# Designing a nanobody against a NERD domain-containing protein

The target is a NERD domain-containing protein from Haliscomenobacter, or possibly one domain of it.

Target sequence: MTFHESGLVFRFPEDWLVRKFDSHTFYRGLSGFGFKAVDFIVLPPEGPLLLLEVKNYFNRDPRINAPVPPELLPIPAILADKLHEKSADTLEAILKIQRYYFRKWSYRLLLPWLFRLRWKRSDWVFWTLVHQRAHVDRQAQFVCWLESDDGQTDWKENLTRLLKAMAFDPPFEPLIVSINENPFFPNIVVEELKS

Starting nanobody: QVQLVESGGGLVQAGGSLRLSCAASGATDSIAAYTWFRQAPGKEREFVAAVFPSLDVKTYLPSVKGRFTISRDNAKNTVYLQMSSLKPEDTAVYYCGGIESLRGGIGKNIRYWGQGTQVTVSS

Here is the predicted structure of the unmutated complex.
């Protein structure tokens, strides 16, 4: 599965269930009510649900493709607050989406059939499994895919320490990864989008 | 219960230096981070610097990075903001803030505020 986000191309294994959160009709309605959510909901076959946020601090003009100058990078404490808020808001949105579907009699009637058919492309199956992993199994982990200039190692290290010091619920440690530093998700292949 | 008292403000010429102090008293062991904010007349309160002692982290507003240094004297329970190469746009009331927990955010979880100290930078 291939997705584009913030000038990057993300490739996930075929047996993973992945959705861009901003493309969901129900989420677009929640956005109008002030909810901020992560870019991707990623459900691997095993392990925690991944709440994947993408932050690309290179020039928005792809012809230039240069890193954002250090003086224009967000303050680590402020960015950590935003990332933590997005994680919490995403978990709340998952709960509301599942409750919305559960109220439908057709959902309750047809869902066993959709699971029997192993229809992985069904939104009902996807959001049921996502809700199960995140809220029933309490296995959800925040991940930031961060692209920034390596010359800002203190900035990235400070961001990482602050984010890890904030409490996440469920209490999986938040991760920051990049194209050049991805020890945790070798199956997620990411490249810069070329013109 | 923690009380924060700022001092060291005043009038200084552009290019000059000041050191602000924030003396903490009370149950200071409960403080996870110390911050400095500033507010110019007619403007919103703006983050300046923070120190997170247990994390060994100091963060700064980009426009003051390299000119301002936040530090803490553990023996005196005092946090300092050393300001150098001061500019007229640094003119503001400077507030010291204390955060008990990083859970739920940094800017929204400032539990304690000082009364503020005026810094005026003349050209």

Numbering runs sequentially along each chain, without an antibody scheme. Nothing here comes from a binding experiment: structures and effects alike are predictions.

The starting nanobody lies against a mostly helical surface. In its CDR2 loop, Phe52, Leu55 and Val57 cover the target's Asn158, Arg161, Leu162 and Ala165. Its CDR3 loop reaches the target's Ala77, Asp81 and Ala167, and its Lys108 forms a salt bridge with target Glu85. From the framework, Phe47 and Pro62 rest on target Ile75, with Pro62 also meeting Glu71.

Each step mutates the nanobody and is compared with the baseline, the best design so far.

## CDR2 and the helix around target Leu162

Q: Val57 sits against target Asn158, Arg161 and Leu162, while Lys58 grazes Asn158. What does V57L+K58Y do?

A: The pair is expected to reduce affinity, and no reliable binding pose emerges. Leucine may fit the helix less well than the compact valine, but the new tyrosine could equally be responsible.

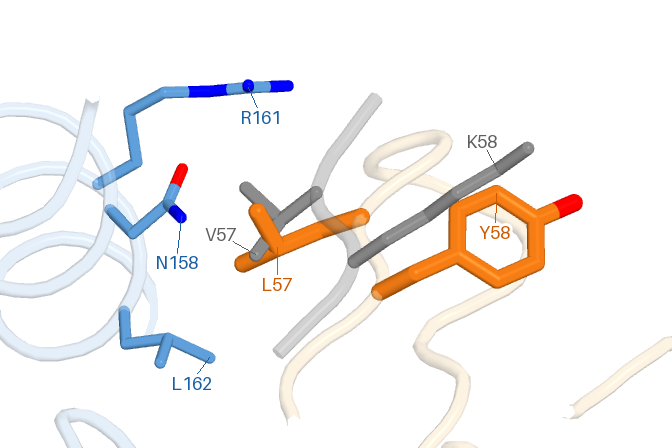
V57L+K58Y near target Asn158, Arg161 and Leu162, with old side chains in gray, new ones in orange and target residues in blue. These views use one predicted model apiece and draw its polar contacts as dashes; a bond that most other predictions lack is treated as absent in the text.

Q: Asp56 only brushes target Arg161, beside the contacts made by Val57. How does D56S+V57I fare?

A: The modelled interaction gets weaker, and the nanobody's placement is uncertain. Both variants that enlarge Val57 lose ground, which suggests limited room there, although each carries a second mutation.

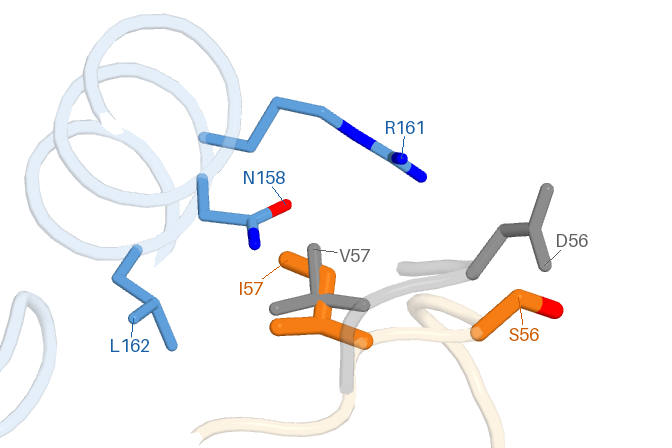
D56S+V57I with target Asn158, Arg161 and Leu162.

Q: Phe52 rests on target Leu162, and Gly105 in CDR3 lies at the edge of target Asp81 and Met166. What follows from F52Y+G105Y?

A: A predicted loss, with no trustworthy pose to inspect. One mutation adds a hydroxyl near a nonpolar contact, and the other puts a large ring where there was no side chain. Either could disturb the fit.

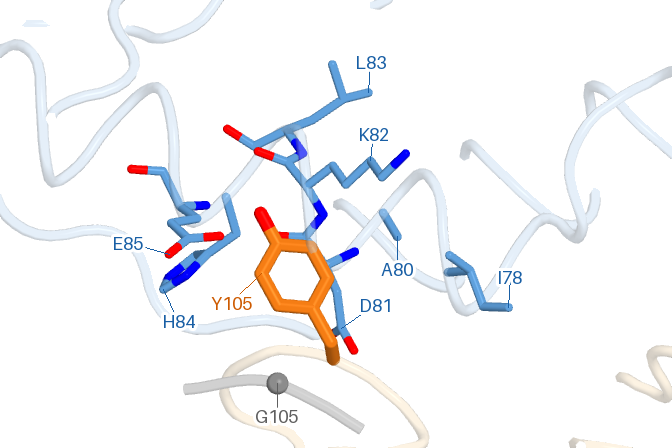
G105Y, laid onto the earlier design's pose, near target Asp81, His84 and Glu85.

Q: Leu55 covers target Leu162 and Ala165 and hydrogen-bonds through its backbone to Arg161, which Asp56 hardly reaches. What happens with L55I+D56T?

A: The modelled interaction gets stronger, and this design becomes the baseline. Ile55 keeps the old contacts and also leans on Arg161, while the backbone of Thr56 adds a hydrogen bond to that arginine. Nanobody Phe52 now reaches target Ala77, and Leu102 reaches target Ala165. Two beta-branched residues may settle the loop against the helix, though their contributions cannot be separated.

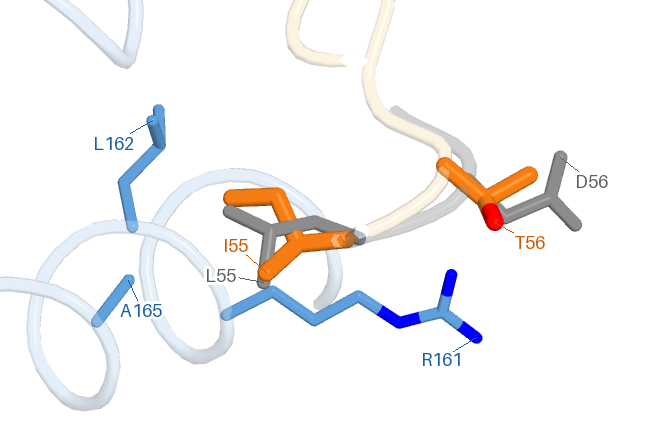
L55I+D56T beside target Arg161, Leu162 and Ala165.

## Both loops around target Pro76 and Ala77

Q: Thr59 lies on target Pro76, and Arg103 on target Ala167. What is the effect of T59V+R103M?

A: It is expected to reduce affinity. Both new side chains keep those contacts, and nanobody Lys65 gains a salt bridge with target Asp154, but Ile55 loses its backbone hydrogen bond to target Arg161. The nanobody may shift slightly, giving up a useful anchor.

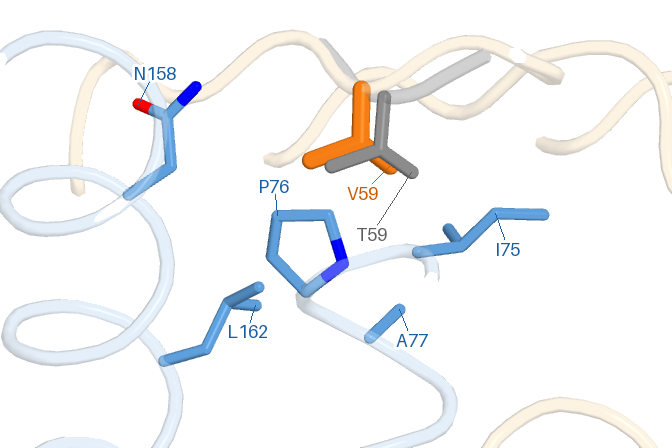
T59V among target Ile75, Pro76, Ala77, Asn158 and Leu162.

Q: Gly107 contributes a backbone hydrogen bond to target Asp81. What does G107L change?

A: It brings a large predicted gain and is carried into the baseline. Leu107 keeps the hydrogen bond and lays its side chain on target Ala77. Nanobody Ile106 gains contact with target Leu162, and the backbone of Lys108 bonds to Asp81, although Phe52 leaves Ala77. Leucine probably covers an exposed nonpolar spot while making the loop less flexible than glycine does.

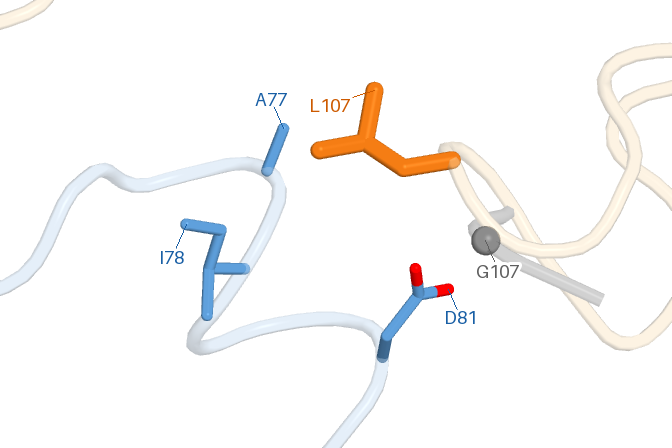
G107L next to target Ala77, Ile78 and Asp81.

Q: Phe52 meets target Leu162, while Thr59 now only skims target Ile75, Pro76 and Ala77. Where does F52D+T59F lead?

A: The modelled interaction gets much weaker, and no dependable pose is found. Replacing an aromatic ring with a charge beside a leucine is likely to be costly, and the added bulk at position 59 may also contribute.

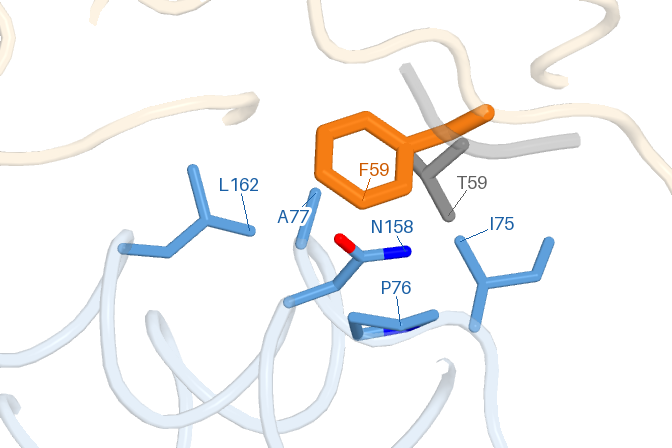
T59F with target Ile75, Pro76, Ala77, Asn158 and Leu162.

Q: With Thr59 lightly touching that same patch and Leu102 resting on target Ala165, what about T59F+L102V?

A: The predicted loss is large. Phe59 contacts target Ile75, Pro76, Ala77 and Leu162, Val102 stays on Ala165, and Arg103 gains a backbone-to-backbone hydrogen bond with target Ala167. However, nanobody Val57 loses Leu162 and Pro62 loses Ile75. The ring may wedge its neighbors away from the target, which would fit both T59F variants, though neither tests it alone.

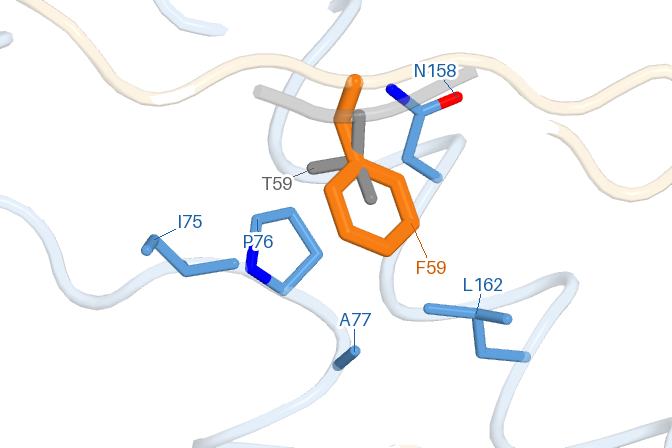
T59F in this variant, beside target Ile75, Pro76, Ala77, Asn158 and Leu162.

Q: Phe52 has target Leu162 as its partner. What does F52Y do by itself?

A: This single mutation is expected to reduce affinity. Tyr52 still touches Leu162 and nanobody Thr59 settles onto target Pro76, but Val57 loses its contact with Leu162. The site seems to prefer a wholly nonpolar ring, in keeping with the other variants at position 52.

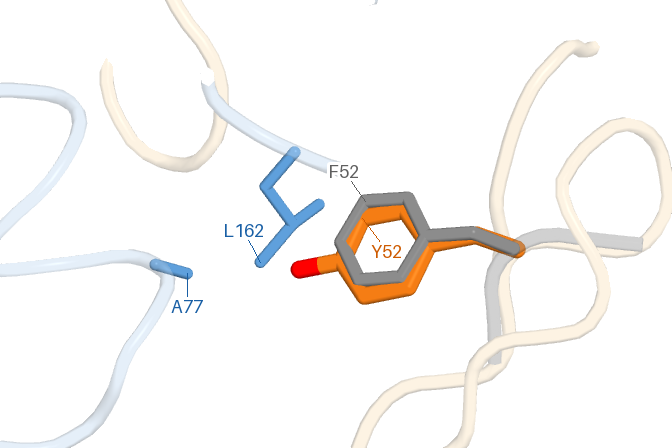
F52Y near target Ala77 and Leu162.

## Loop contacts with target Arg161, Asp81 and Ala165

Q: Ile55 covers target Arg161, Leu162 and Ala165, and the backbone of Lys58 bonds to target Asn158. How does I55L+K58T compare?

A: The modelled interaction is essentially unchanged, so the baseline stays. Leu55 gives up side-chain contact with Arg161, but both positions keep their backbone hydrogen bonds. Nanobody Arg103 gains the backbone bond to target Ala167, and Leu107 reaches target Ile78. Position 55 appears to accept either leucine or isoleucine, so the earlier gain may owe something to D56T.

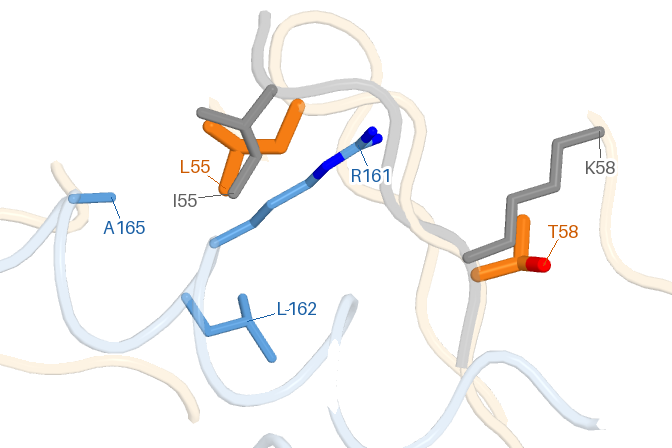
I55L+K58T with target Arg161, Leu162 and Ala165.

Q: Lys108 now holds target Asp81 through its backbone. What comes of K108R?

A: There is no clear predicted gain or loss, and lysine is kept. Arg108 retains the backbone bond, lies against Asp81, forms a salt bridge with it, and hydrogen-bonds to both its backbone and target His84. The extra contacts of nanobody Arg103 and Leu107 appear again. The new polar bonds may only repay the cost of displacing water and fixing a flexible side chain.

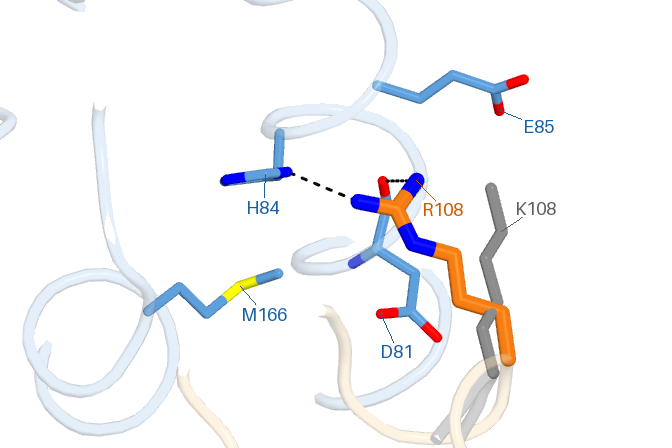
K108R among target Asp81, His84, Glu85 and Met166.

Q: Leu102 sits on target Ala165. Does L102I make a difference?

A: Predicted affinity stays level, and the mutation is not kept. Ile102 makes the same contact, so either shape seems adequate. The extra contacts of nanobody Arg103 and Leu107 recur, suggesting a small variation in pose that is not specific to any one mutation.

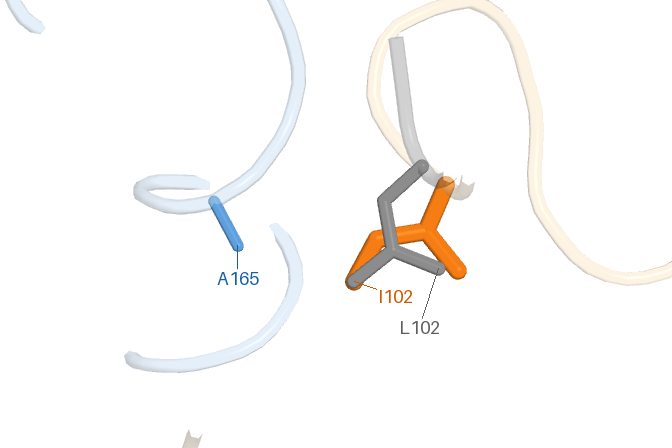
L102I beside target Ala165.

## The CDR3 loop and its CDR2 neighbors

Q: Lys58 bonds through its backbone to target Asn158, and Gly105 just brushes target Asp81 and Met166. What results from K58G+G105L?

A: A large predicted loss, with the pose left unresolved. Glycine at position 58 could loosen CDR2, while leucine at position 105 could crowd the target or strain CDR3. The latter would also fit the earlier variant containing G105Y.

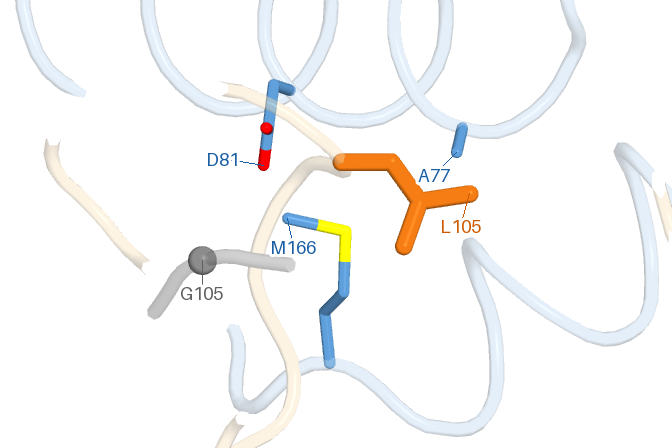
G105L, laid onto the earlier design's pose, near target Ala77, Asp81 and Met166.

Q: Gly104 makes only glancing contact with target His84, Met166 and Ala167. What if it changes along with Lys58, the partner of target Asn158, in K58R+G104P?

A: This is expected to reduce affinity sharply, and the nanobody cannot be placed with confidence. Lysine to arginine is a mild exchange, whereas proline forbids many backbone shapes open to glycine. G104P is therefore the likelier cause, though it is not isolated.

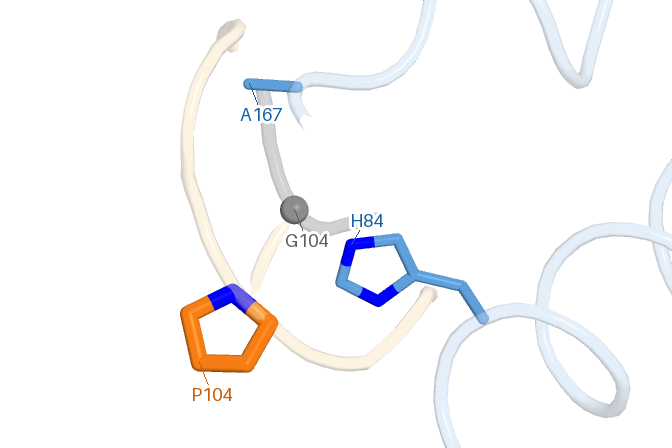
G104P, laid onto the earlier design's pose, near target His84 and Ala167.

Q: Arg103 lies on target Ala167, while Leu107 covers target Ala77 and bonds to Asp81. How does R103K+L107Q turn out?

A: The modelled interaction gets weaker. Lys103 keeps its contact and Gln107 keeps the backbone bond, but the contact with Ala77 disappears. Nanobody Ile106 also loses target Leu162, and Lys108 loses its backbone bond to Asp81. These are the contacts that arrived with G107L, which suggests that a polar glutamine cannot stand in for leucine, though R103K may contribute.

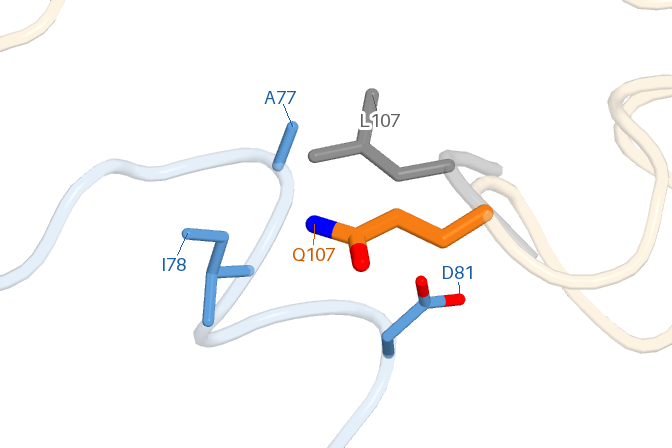
L107Q with target Ala77, Ile78 and Asp81.

Q: Thr56 uses its backbone to bond to target Arg161. What does T56R do?

A: Affinity is expected to stay about the same, and threonine remains. Arg56 keeps the bond despite bringing another positive charge nearby. Its side chain probably finds room away from the target.

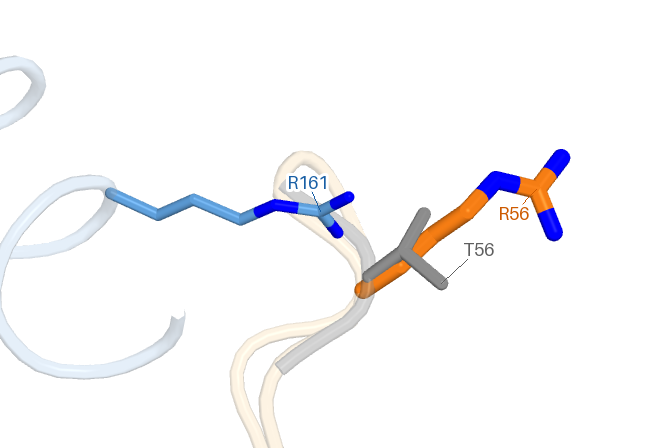
T56R beside target Arg161.

Q: Ser101 has no consistent contact with the target. What is the effect of S101N?

A: The modelled interaction holds steady, as does the baseline. Asn101 finds no lasting partner either, as might be expected for a small polar exchange outside the contact surface.

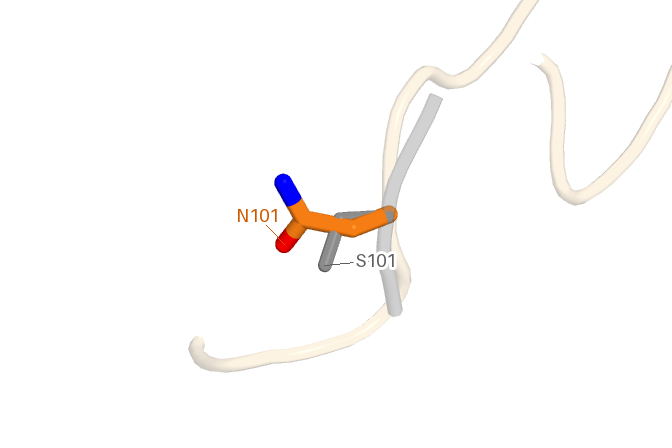
S101N, with no target residue close enough to be drawn.

## The design and its target

The best design carries L55I+D56T+G107L. It shows a large predicted gain over the start, and its interface is modelled with confidence.

Final nanobody: QVQLVESGGGLVQAGGSLRLSCAASGATDSIAAYTWFRQAPGKEREFVAAVFPSITVKTYLPSVKGRFTISRDNAKNTVYLQMSSLKPEDTAVYYCGGIESLRGGILKNIRYWGQGTQVTVSS

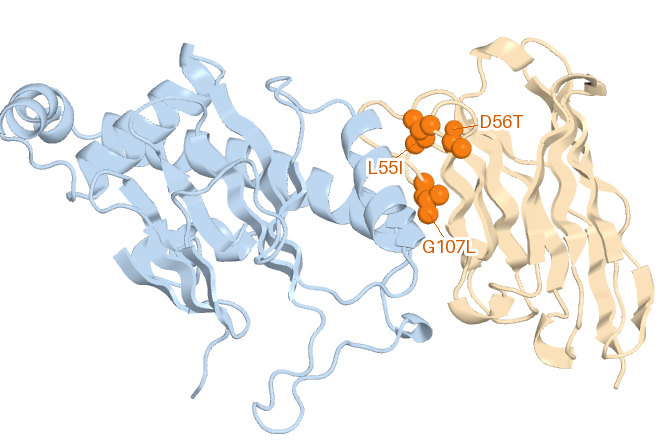
The final complex, with the target in pale blue, the nanobody in pale orange and the side chains that differ from the start as orange spheres.

The predictions favor nonpolar side chains of the right size, held in place by backbone hydrogen bonds. The clearest preference is for leucine at nanobody position 107, over target Ala77. Beside it, Ile106 spans target Ala77, Asp81, Leu162 and Met166, and the backbones of nanobody residues 106 to 108 all bond to Asp81.

On the helix bearing target Leu162, the predictions favor a nanobody with Phe52, Val57 and isoleucine or leucine at position 55. The backbones of positions 55 and 56 hold target Arg161, and that of position 58 holds Asn158. Leucine or isoleucine at position 102 covers target Ala165, while Arg103 rests on target Ala167. Framework Phe47 and Pro62, never varied here, cover target Ile75.

Nanobody positions 56, 101 and 108 tolerate some polar exchanges without predicted benefit. The predictions argue against tyrosine at position 52. With less certainty, because these mutations come in pairs, they also disfavor a charge at 52, larger side chains at 57, an aromatic ring at 59, a polar residue at 107, and replacing Gly104 or Gly105. Added contacts appear to be of little use when they displace the existing ones around target Arg161 and Leu162.